# Nanobody designs against a glutaredoxin domain-containing protein

The target was a glutaredoxin domain-containing protein from saccharomyceta.

Target sequence: MSDYNTKAKEIINSHQFVQFSANWCPDCVYANSVWSKFGVSDKVHVFDIGNLSKDEQAQWRDAFESVSKIRNLPTIFVNGKAWGTESELHKYESKGTLKDELSKIGLIN

Starting nanobody, numbered sequentially along the chain: QVQLQESGGGLVQAGGSLRLSCAASGRISSIKYLAWFRQTPGKEREFVAAIAWSTGQPLYADSVKGRLTISRGNAKNTVSLQMNVLKPDDTAVYYCAAKLENWADDDFYWGQGTQVTVSS

Predicted starting complex, target first:
Amino acid sequence: MSDYNTKAKEIINSHQFVQFSANWCPDCVYANSVWSKFGVSDKVHVFDIGNLSKDEQAQWRDAFESVSKIRNLPTIFVNGKAWGTESELHKYESKGTLKDELSKIGLIN
Amino acid sequence: QVQLQESGGGLVQAGGSLRLSCAASGRISSIKYLAWFRQTPGKEREFVAAIAWSTGQPLYADSVKGRLTISRGNAKNTVSLQMNVLKPDDTAVYYCAAKLENWADDDFYWGQGTQVTVSS
């Protein structure tokens, strides 16, 4: 049995802002476009599994789901805790509150 | 069900251009994305570009930014992929894909694909 759950916890806690991501997932690409729009791509540690084998991707997705209770890609973690997915970003963008919400978590000034 | 029909593939010299088109039909009312993927033999399908259907926002893989442009076509429920400054590495079968709202992240309807071949 691989220790993917332990490694997922380490990744989630490795940086202030972590994104569990896959480069084939349009919602992940959308999230990346949000970080770029606010000039904060360098502050978000993107852990991208999209180039791994299908078997490895499944193991990582199961591990992150076990730890976070969220299967959706992307899952965004702030200070070691799940903060949201692309749904939260879409919601804040449509409400015009995205800048304020990113400021609250310390991603922007 | 959603049906996807690609067109516009072919043979082109390096540095050249092609325009791919994809027409979507069927139960299209809940499309979240219309997208392009590409695949070379022995590899998994690679994301190229998508349009978020409700907003029209284009999304691009890093590998194609600045060279490829995805846009809604003039015809109803179509998307186009304008491919400029083509490189031999762009040789692949290009698949149109549709993702519906509330689908799992890896669920897509797929077209049959169109071959793009870029000669050096």

All structures and binding outcomes described here were computed, and none was measured.

## CDR1, CDR2 and CDR3 around target Pro26 and Asp27

The first design, Y33S/F108Y, had the starting nanobody as its parent. Binder Tyr33 in CDR1 lay against target Pro26 and Asp27 and hydrogen-bonded to the latter, while binder Phe108 in CDR3 touched the same proline. The pair was predicted to diminish binding sharply, and no reliable pose emerged. Serine may have been too short to cover the proline, though the added hydroxyl at 108 could also have mattered.

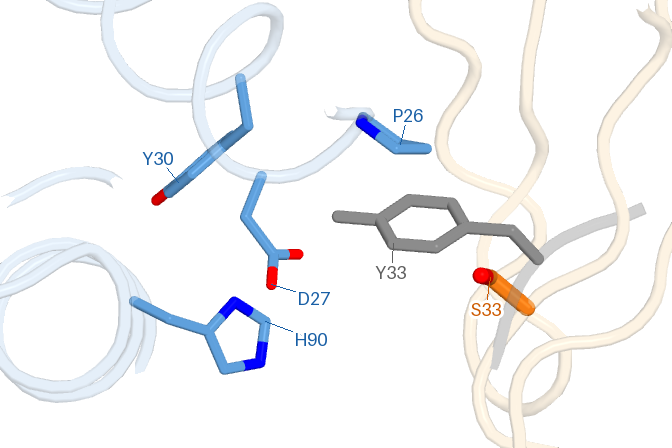
Y33S, with the old side chain in gray, the new one in orange, and target Pro26, Asp27, Tyr30 and His90 in blue. These views use one predicted model apiece and draw its polar contacts as dashes; a bond that most other predictions lack is treated as absent in the text.

Y33R/D105S/F108Y changed the same aromatics and CDR3 Asp105. That aspartate touched target Trp24, Cys25 and Leu73, hydrogen-bonded to the Leu73 backbone and formed a salt bridge with Arg61, but sat near the like-charged Asp27. Predicted binding diminished greatly. Binder Arg33 paired with target Asp27 and Glu86, binder Ser105 hydrogen-bonded with target Asn72 and Leu73, and binder Tyr108 still met target Pro26. Other contacts around the proline shifted, suggesting that the new salt bridges did not make up for disturbed packing.

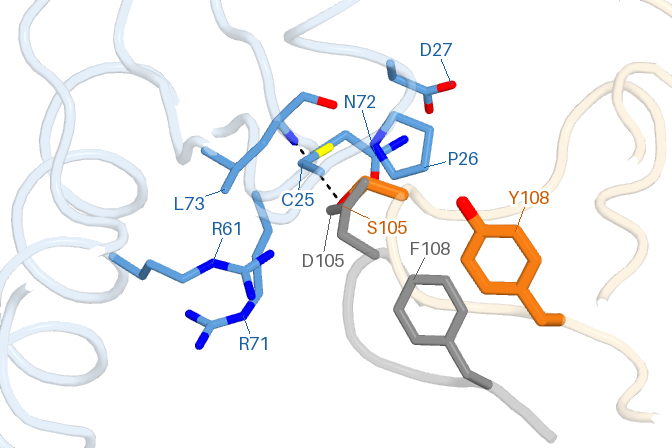
D105S and F108Y near target Pro26, Asp27, Arg61, Asn72 and Leu73.

Y33N replaced only the binder tyrosine beside target Pro26 and Asp27. This too was predicted to diminish binding severely, and the nanobody could not be placed with confidence. A small amide probably offered neither the ring's surface nor the hydroxyl's reach.

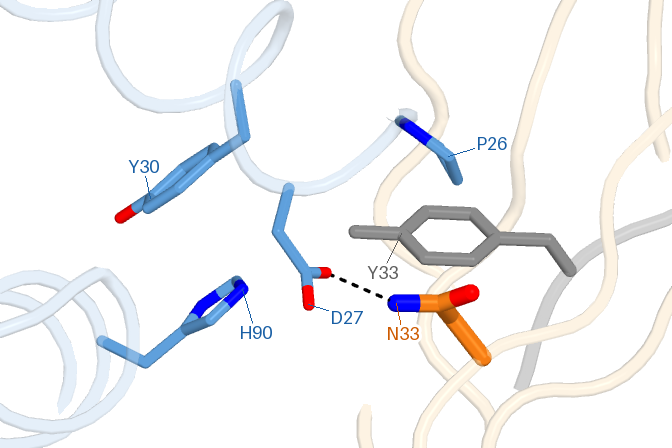
Y33N beside target Pro26, Asp27, Tyr30 and His90.

In CDR2, A50W/L59V changed an alanine that grazed target Pro26 and a leucine nestled against target Pro26, Val29 and Tyr30. Modelled binding was much diminished, with no dependable pose. The tryptophan may have crowded this helix, or the shorter valine may have failed to reach it.

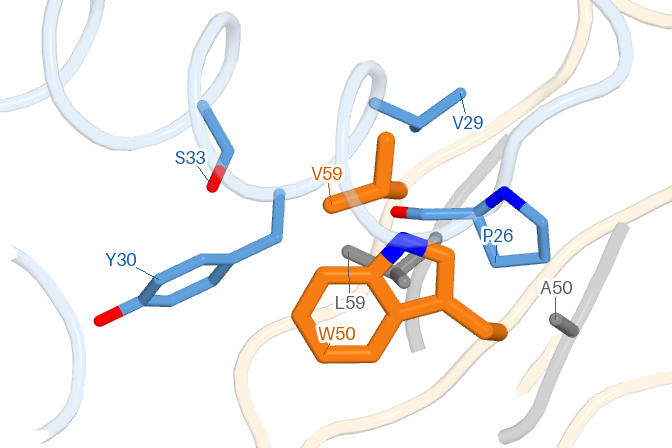
A50W and L59V facing target Pro26, Val29, Tyr30 and Ser33.

Y33E/D105E/F108W replaced the binder rings on target Pro26 and the aspartate paired with target Arg61. The combination was predicted to diminish binding heavily and left the pose uncertain. Repulsion between binder Glu33 and target Asp27 was one plausible cause.

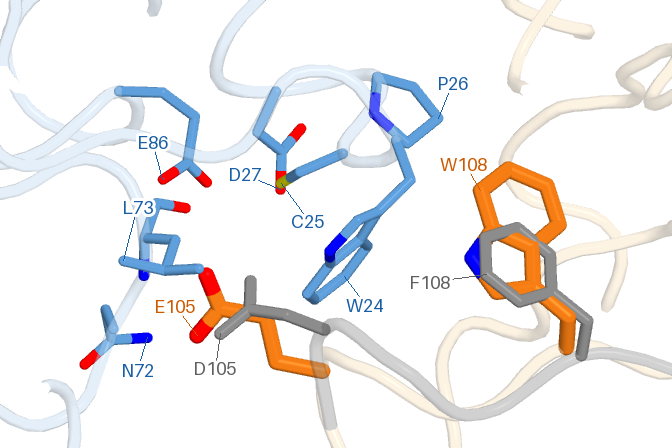
D105E and F108W laid onto the parent's pose, near target Trp24, Pro26, Asp27 and Leu73.

Y33K/D105T/F108Y altered those positions again, at target Pro26, Asp27 and the Trp24–Leu73 patch. Computed binding diminished steeply, and no trustworthy contacts could be read. Lysine's charge suited the nearby acid, but its flexible chain was probably a poor substitute for a ring. The other replacements may have contributed.

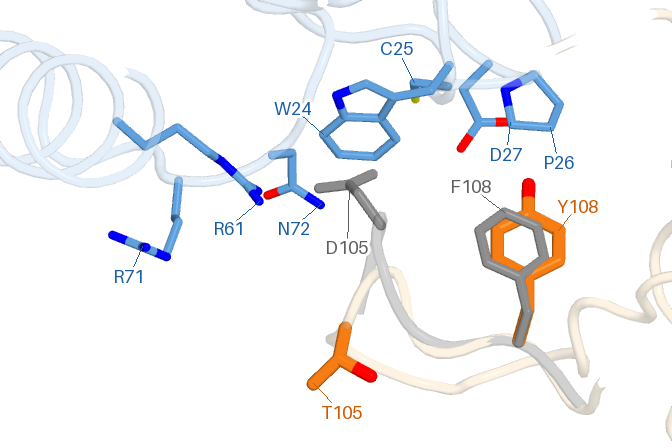
D105T and F108Y laid onto the parent's pose, near target Trp24, Pro26, Asp27 and Arg61.

K32A/D105W changed CDR1 Lys32, which formed salt bridges with target Asp27 and Glu86, and the binder aspartate against target Trp24 and Leu73. It was predicted to diminish binding drastically, without a settled pose. Lost charge pairing, excess bulk at 105 or both could have been responsible.

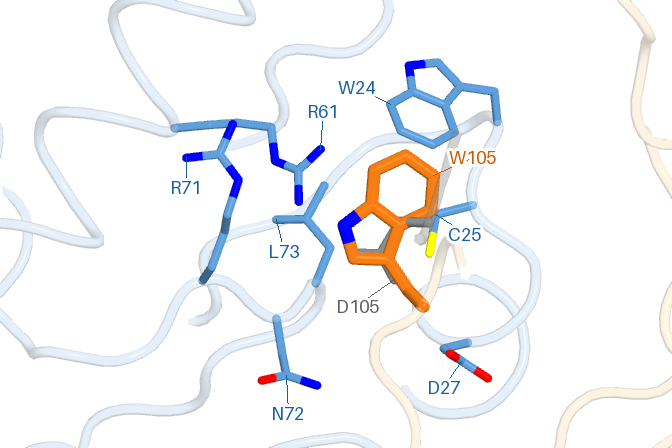
D105W among target Trp24, Cys25, Asp27, Arg61 and Leu73.

## CDR3 and the patch around target Trp24

W103A, still made on the starting nanobody, removed a CDR3 tryptophan that had no persistent contact with the target. It was predicted to boost binding and became the parent. Binder Ala103 made no lasting contact either, but binder Lys99 gained a salt bridge with target Asp27. The effect was probably indirect, with the smaller residue letting the loop settle differently.

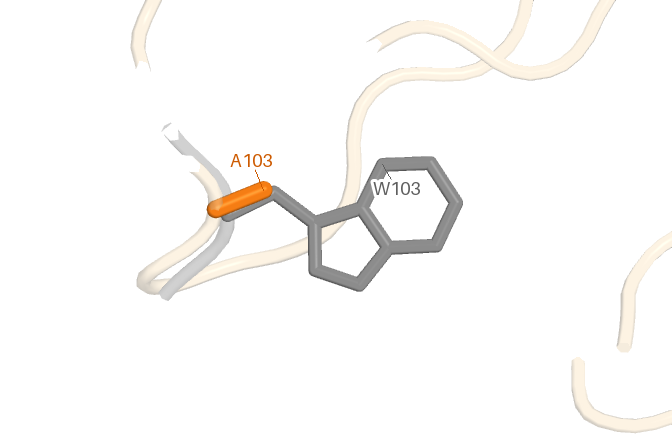
W103A, with no target residue close enough to be drawn.

Q57M/D105S/F108L changed CDR2 Gln57, which rested on target Tyr30, binder Phe108 on target Pro26, and binder Asp105, which in this parent also touched target Asn72. Predicted binding diminished sharply. The methionine stayed on Tyr30 and the serine kept the backbone bond to target Leu73, but the leucine lost the proline, and binder Tyr33 lost its hydrogen bond to target Asp27. A looser fit around Pro26 may have explained part of the loss.

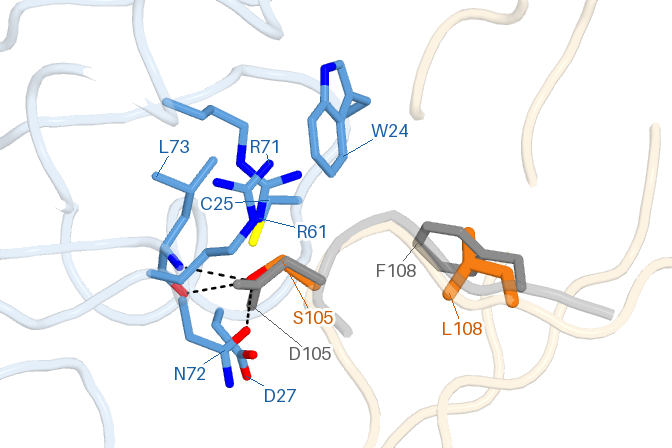
D105S and F108L with target Trp24, Asp27, Arg61, Asn72 and Leu73.

K99G/D106E replaced the binder lysine paired with target Asp27 and CDR3 Asp106, which touched target Trp24 and now paired with target Arg61. The design was predicted to diminish binding. Glutamate preserved the contacts at 106, whereas glycine made no stable contact. The missing salt bridge at 99 or a more flexible loop seemed the likelier cause, although neither replacement was tried alone.

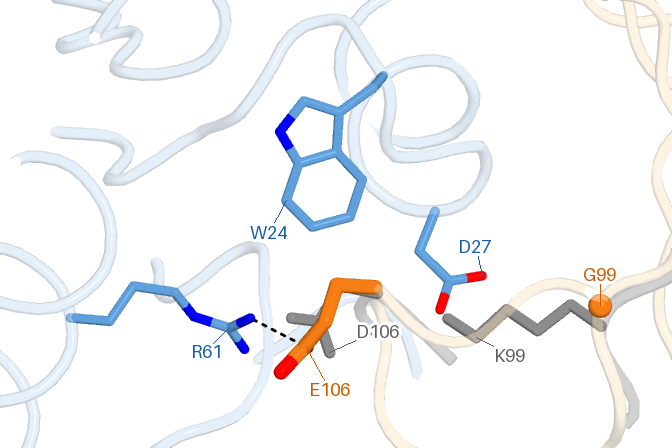
K99G and D106E near target Trp24, Asp27 and Arg61.

Y33F/D105S removed the binder hydroxyl bonded to target Asp27 and the carboxylate paired with target Arg61. Modelled binding diminished, though less than with the other designs that changed Tyr33. Binder Phe33 still lay against target Pro26 and Asp27, and the serine held target Trp24 and Leu73, but binder framework Phe37 lost contact with Trp24. The ring apparently did part of the tyrosine's work, with the hydroxyl perhaps supplying the rest.

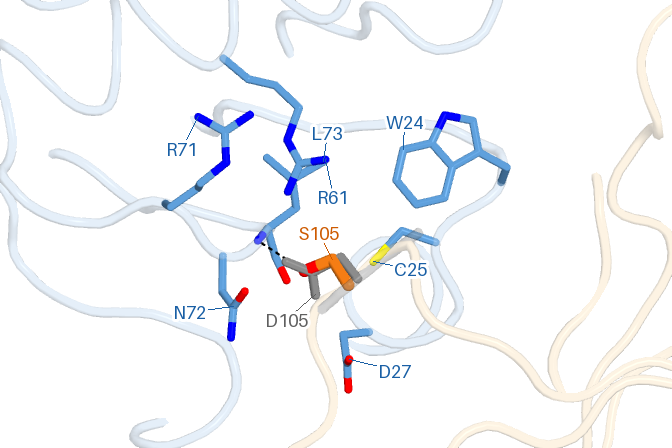
D105S among target Trp24, Cys25, Arg61 and Leu73.

## CDR2 and CDR3 along target Trp24 to Tyr30

L59N/D105E/D106T changed the binder leucine on target Pro26, Val29 and Tyr30, along with the CDR3 aspartates at target Trp24 and Arg61. It was predicted to diminish binding greatly and gave no convincing pose. A polar amide probably suited the hydrophobic helix face poorly, but its effect could not be separated from the others.

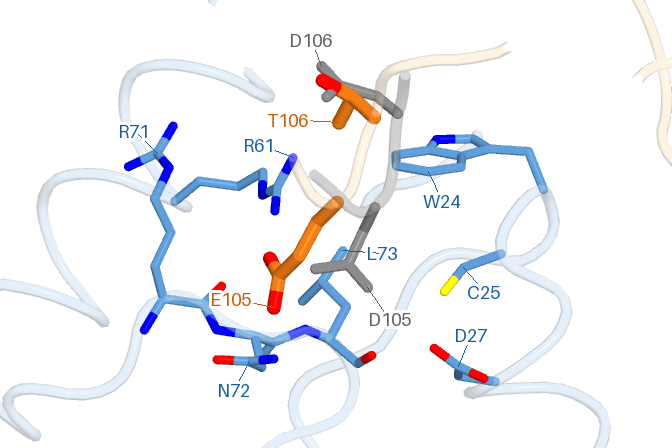
D105E and D106T laid onto the parent's pose, near target Trp24, Asp27, Arg61 and Leu73.

L59Y replaced only that leucine on the target helix. Here too, computed binding was severely diminished. Binder Tyr59 touched target Val29 and Tyr30 but no longer Pro26, and binder Gln57 lost its contact with Tyr30. A long, flat side chain seemed to fit this site less well than a branched one.

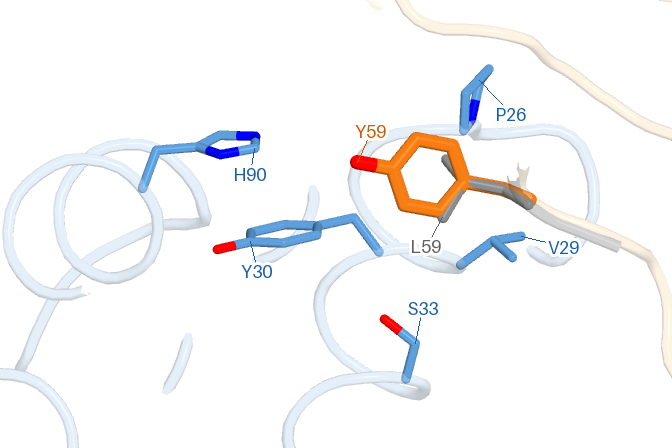
L59Y against target Pro26, Val29 and Tyr30.

F108M exchanged the CDR3 ring on target Pro26 for a flexible chain. The replacement was predicted to diminish binding steeply, leaving the placement unresolved. Hydrophobicity alone appeared insufficient, consistent with the tendency of aromatic rings to stack against proline.

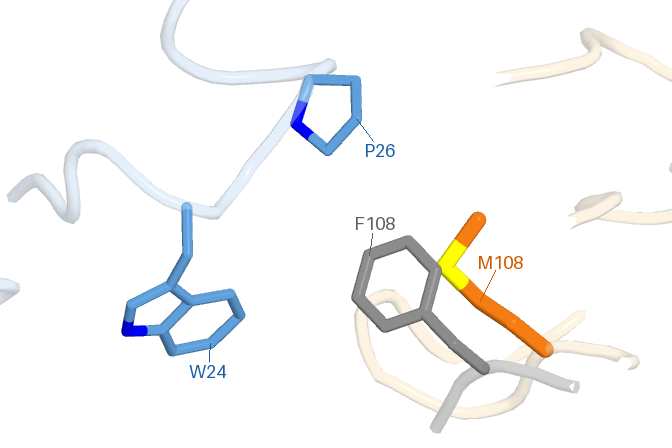
F108M beside target Trp24 and Pro26.

K99R/D105P changed the binder lysine paired with target Asp27 and the binder aspartate near that same acid, against target Trp24, Cys25, Asn72 and Leu73. Together they were predicted to boost binding, and both were carried forward. Binder Arg99 kept the salt bridge. Binder Pro105 touched target Trp24, Asn72 and Leu73, giving up the Arg61 pairing and the backbone hydrogen bond. Relief of charge repulsion, a stiffer loop or the arginine could each have helped. Removing the charge at 105 had not been enough in earlier combinations.

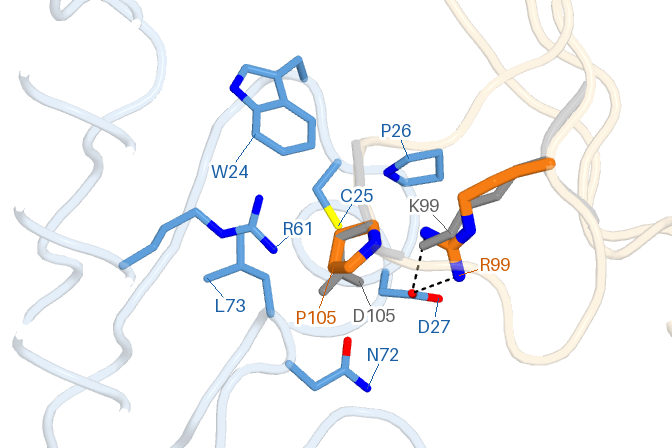
K99R and D105P with target Trp24, Asp27, Arg61, Asn72 and Leu73.

On this new parent, D106M replaced the binder aspartate that touched target Trp24 and paired with target Arg61. Predicted binding diminished. Methionine kept the tryptophan contact but could not form the salt bridge, and binder Pro105 lost contact with target Asn72. The negative charge at 106 therefore seemed useful.

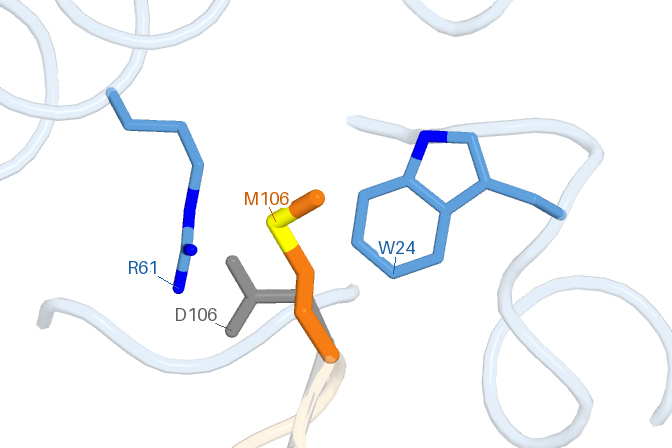
D106M beside target Trp24 and Arg61.

## CDR2 around target Tyr30

A52R/T55D/Q57L changed binder Ala52 and Thr55, neither in regular contact with the target, and binder Gln57 on target Tyr30. The design was predicted to boost binding and was kept. Binder Arg52 lay against target Tyr30 and His90 and formed a salt bridge with target Glu93. The leucine retained the Tyr30 contact, while the aspartate made no lasting one. The arginine's extension of the interface was the most visible explanation, but no design isolated it.

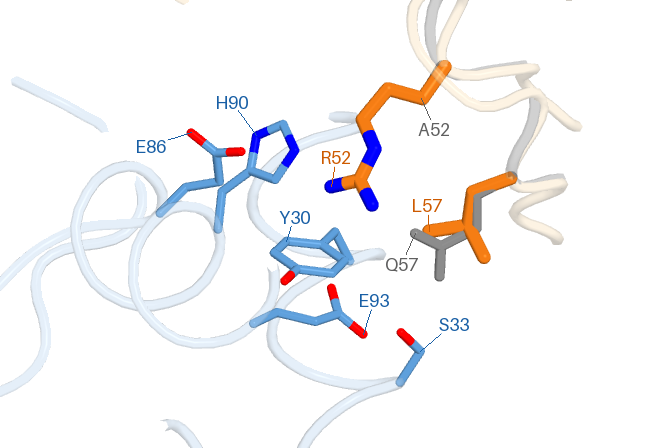
A52R and Q57L near target Tyr30, His90 and Glu93.

## The whole interface

The best design carried A52R/T55D/Q57L/K99R/W103A/D105P. It had a confidently modelled interface and was predicted to bind far better than the starting nanobody.

Final sequence: QVQLQESGGGLVQAGGSLRLSCAASGRISSIKYLAWFRQTPGKEREFVAAIRWSDGLPLYADSVKGRLTISRGNAKNTVSLQMNVLKPDDTAVYYCAARLENAAPDDFYWGQGTQVTVSS

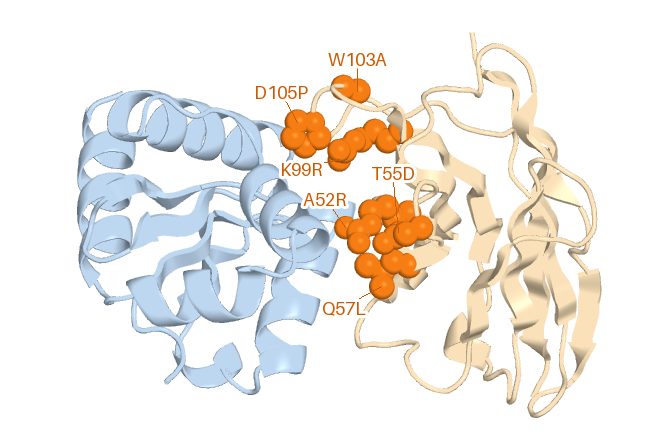
The final complex, with the target in pale blue, the binder in pale orange and side chains that differ from the start as orange spheres.

The predictions favored close packing around target Pro26, Val29 and Tyr30, with tyrosine at binder position 33, leucine at 59 and phenylalanine at 108. Binder Ala50 and Leu57 bordered this patch, while framework Phe37 and Phe47 covered target Trp24.

Around that core, they favored complementary charges: binder Lys32 toward target Asp27 and Glu86, binder Arg99 toward target Asp27, binder Arg52 toward target Glu93, and an acid at 106 toward target Arg61. In CDR3 they preferred alanine to tryptophan at 103 and, alongside Arg99, proline to aspartate at 105.

The replacements most clearly to avoid, each predicted to diminish binding on its own, were a small polar residue at 33, tyrosine at 59, and methionine at 106 or 108. Removing the positive charge at 32 or 99, or placing tryptophan at 50 or 105, was also disfavored, though seen only in combinations. Overall, the predictions favored keeping the aromatic and leucine core on target Pro26 intact while adjusting the loops and charges around it.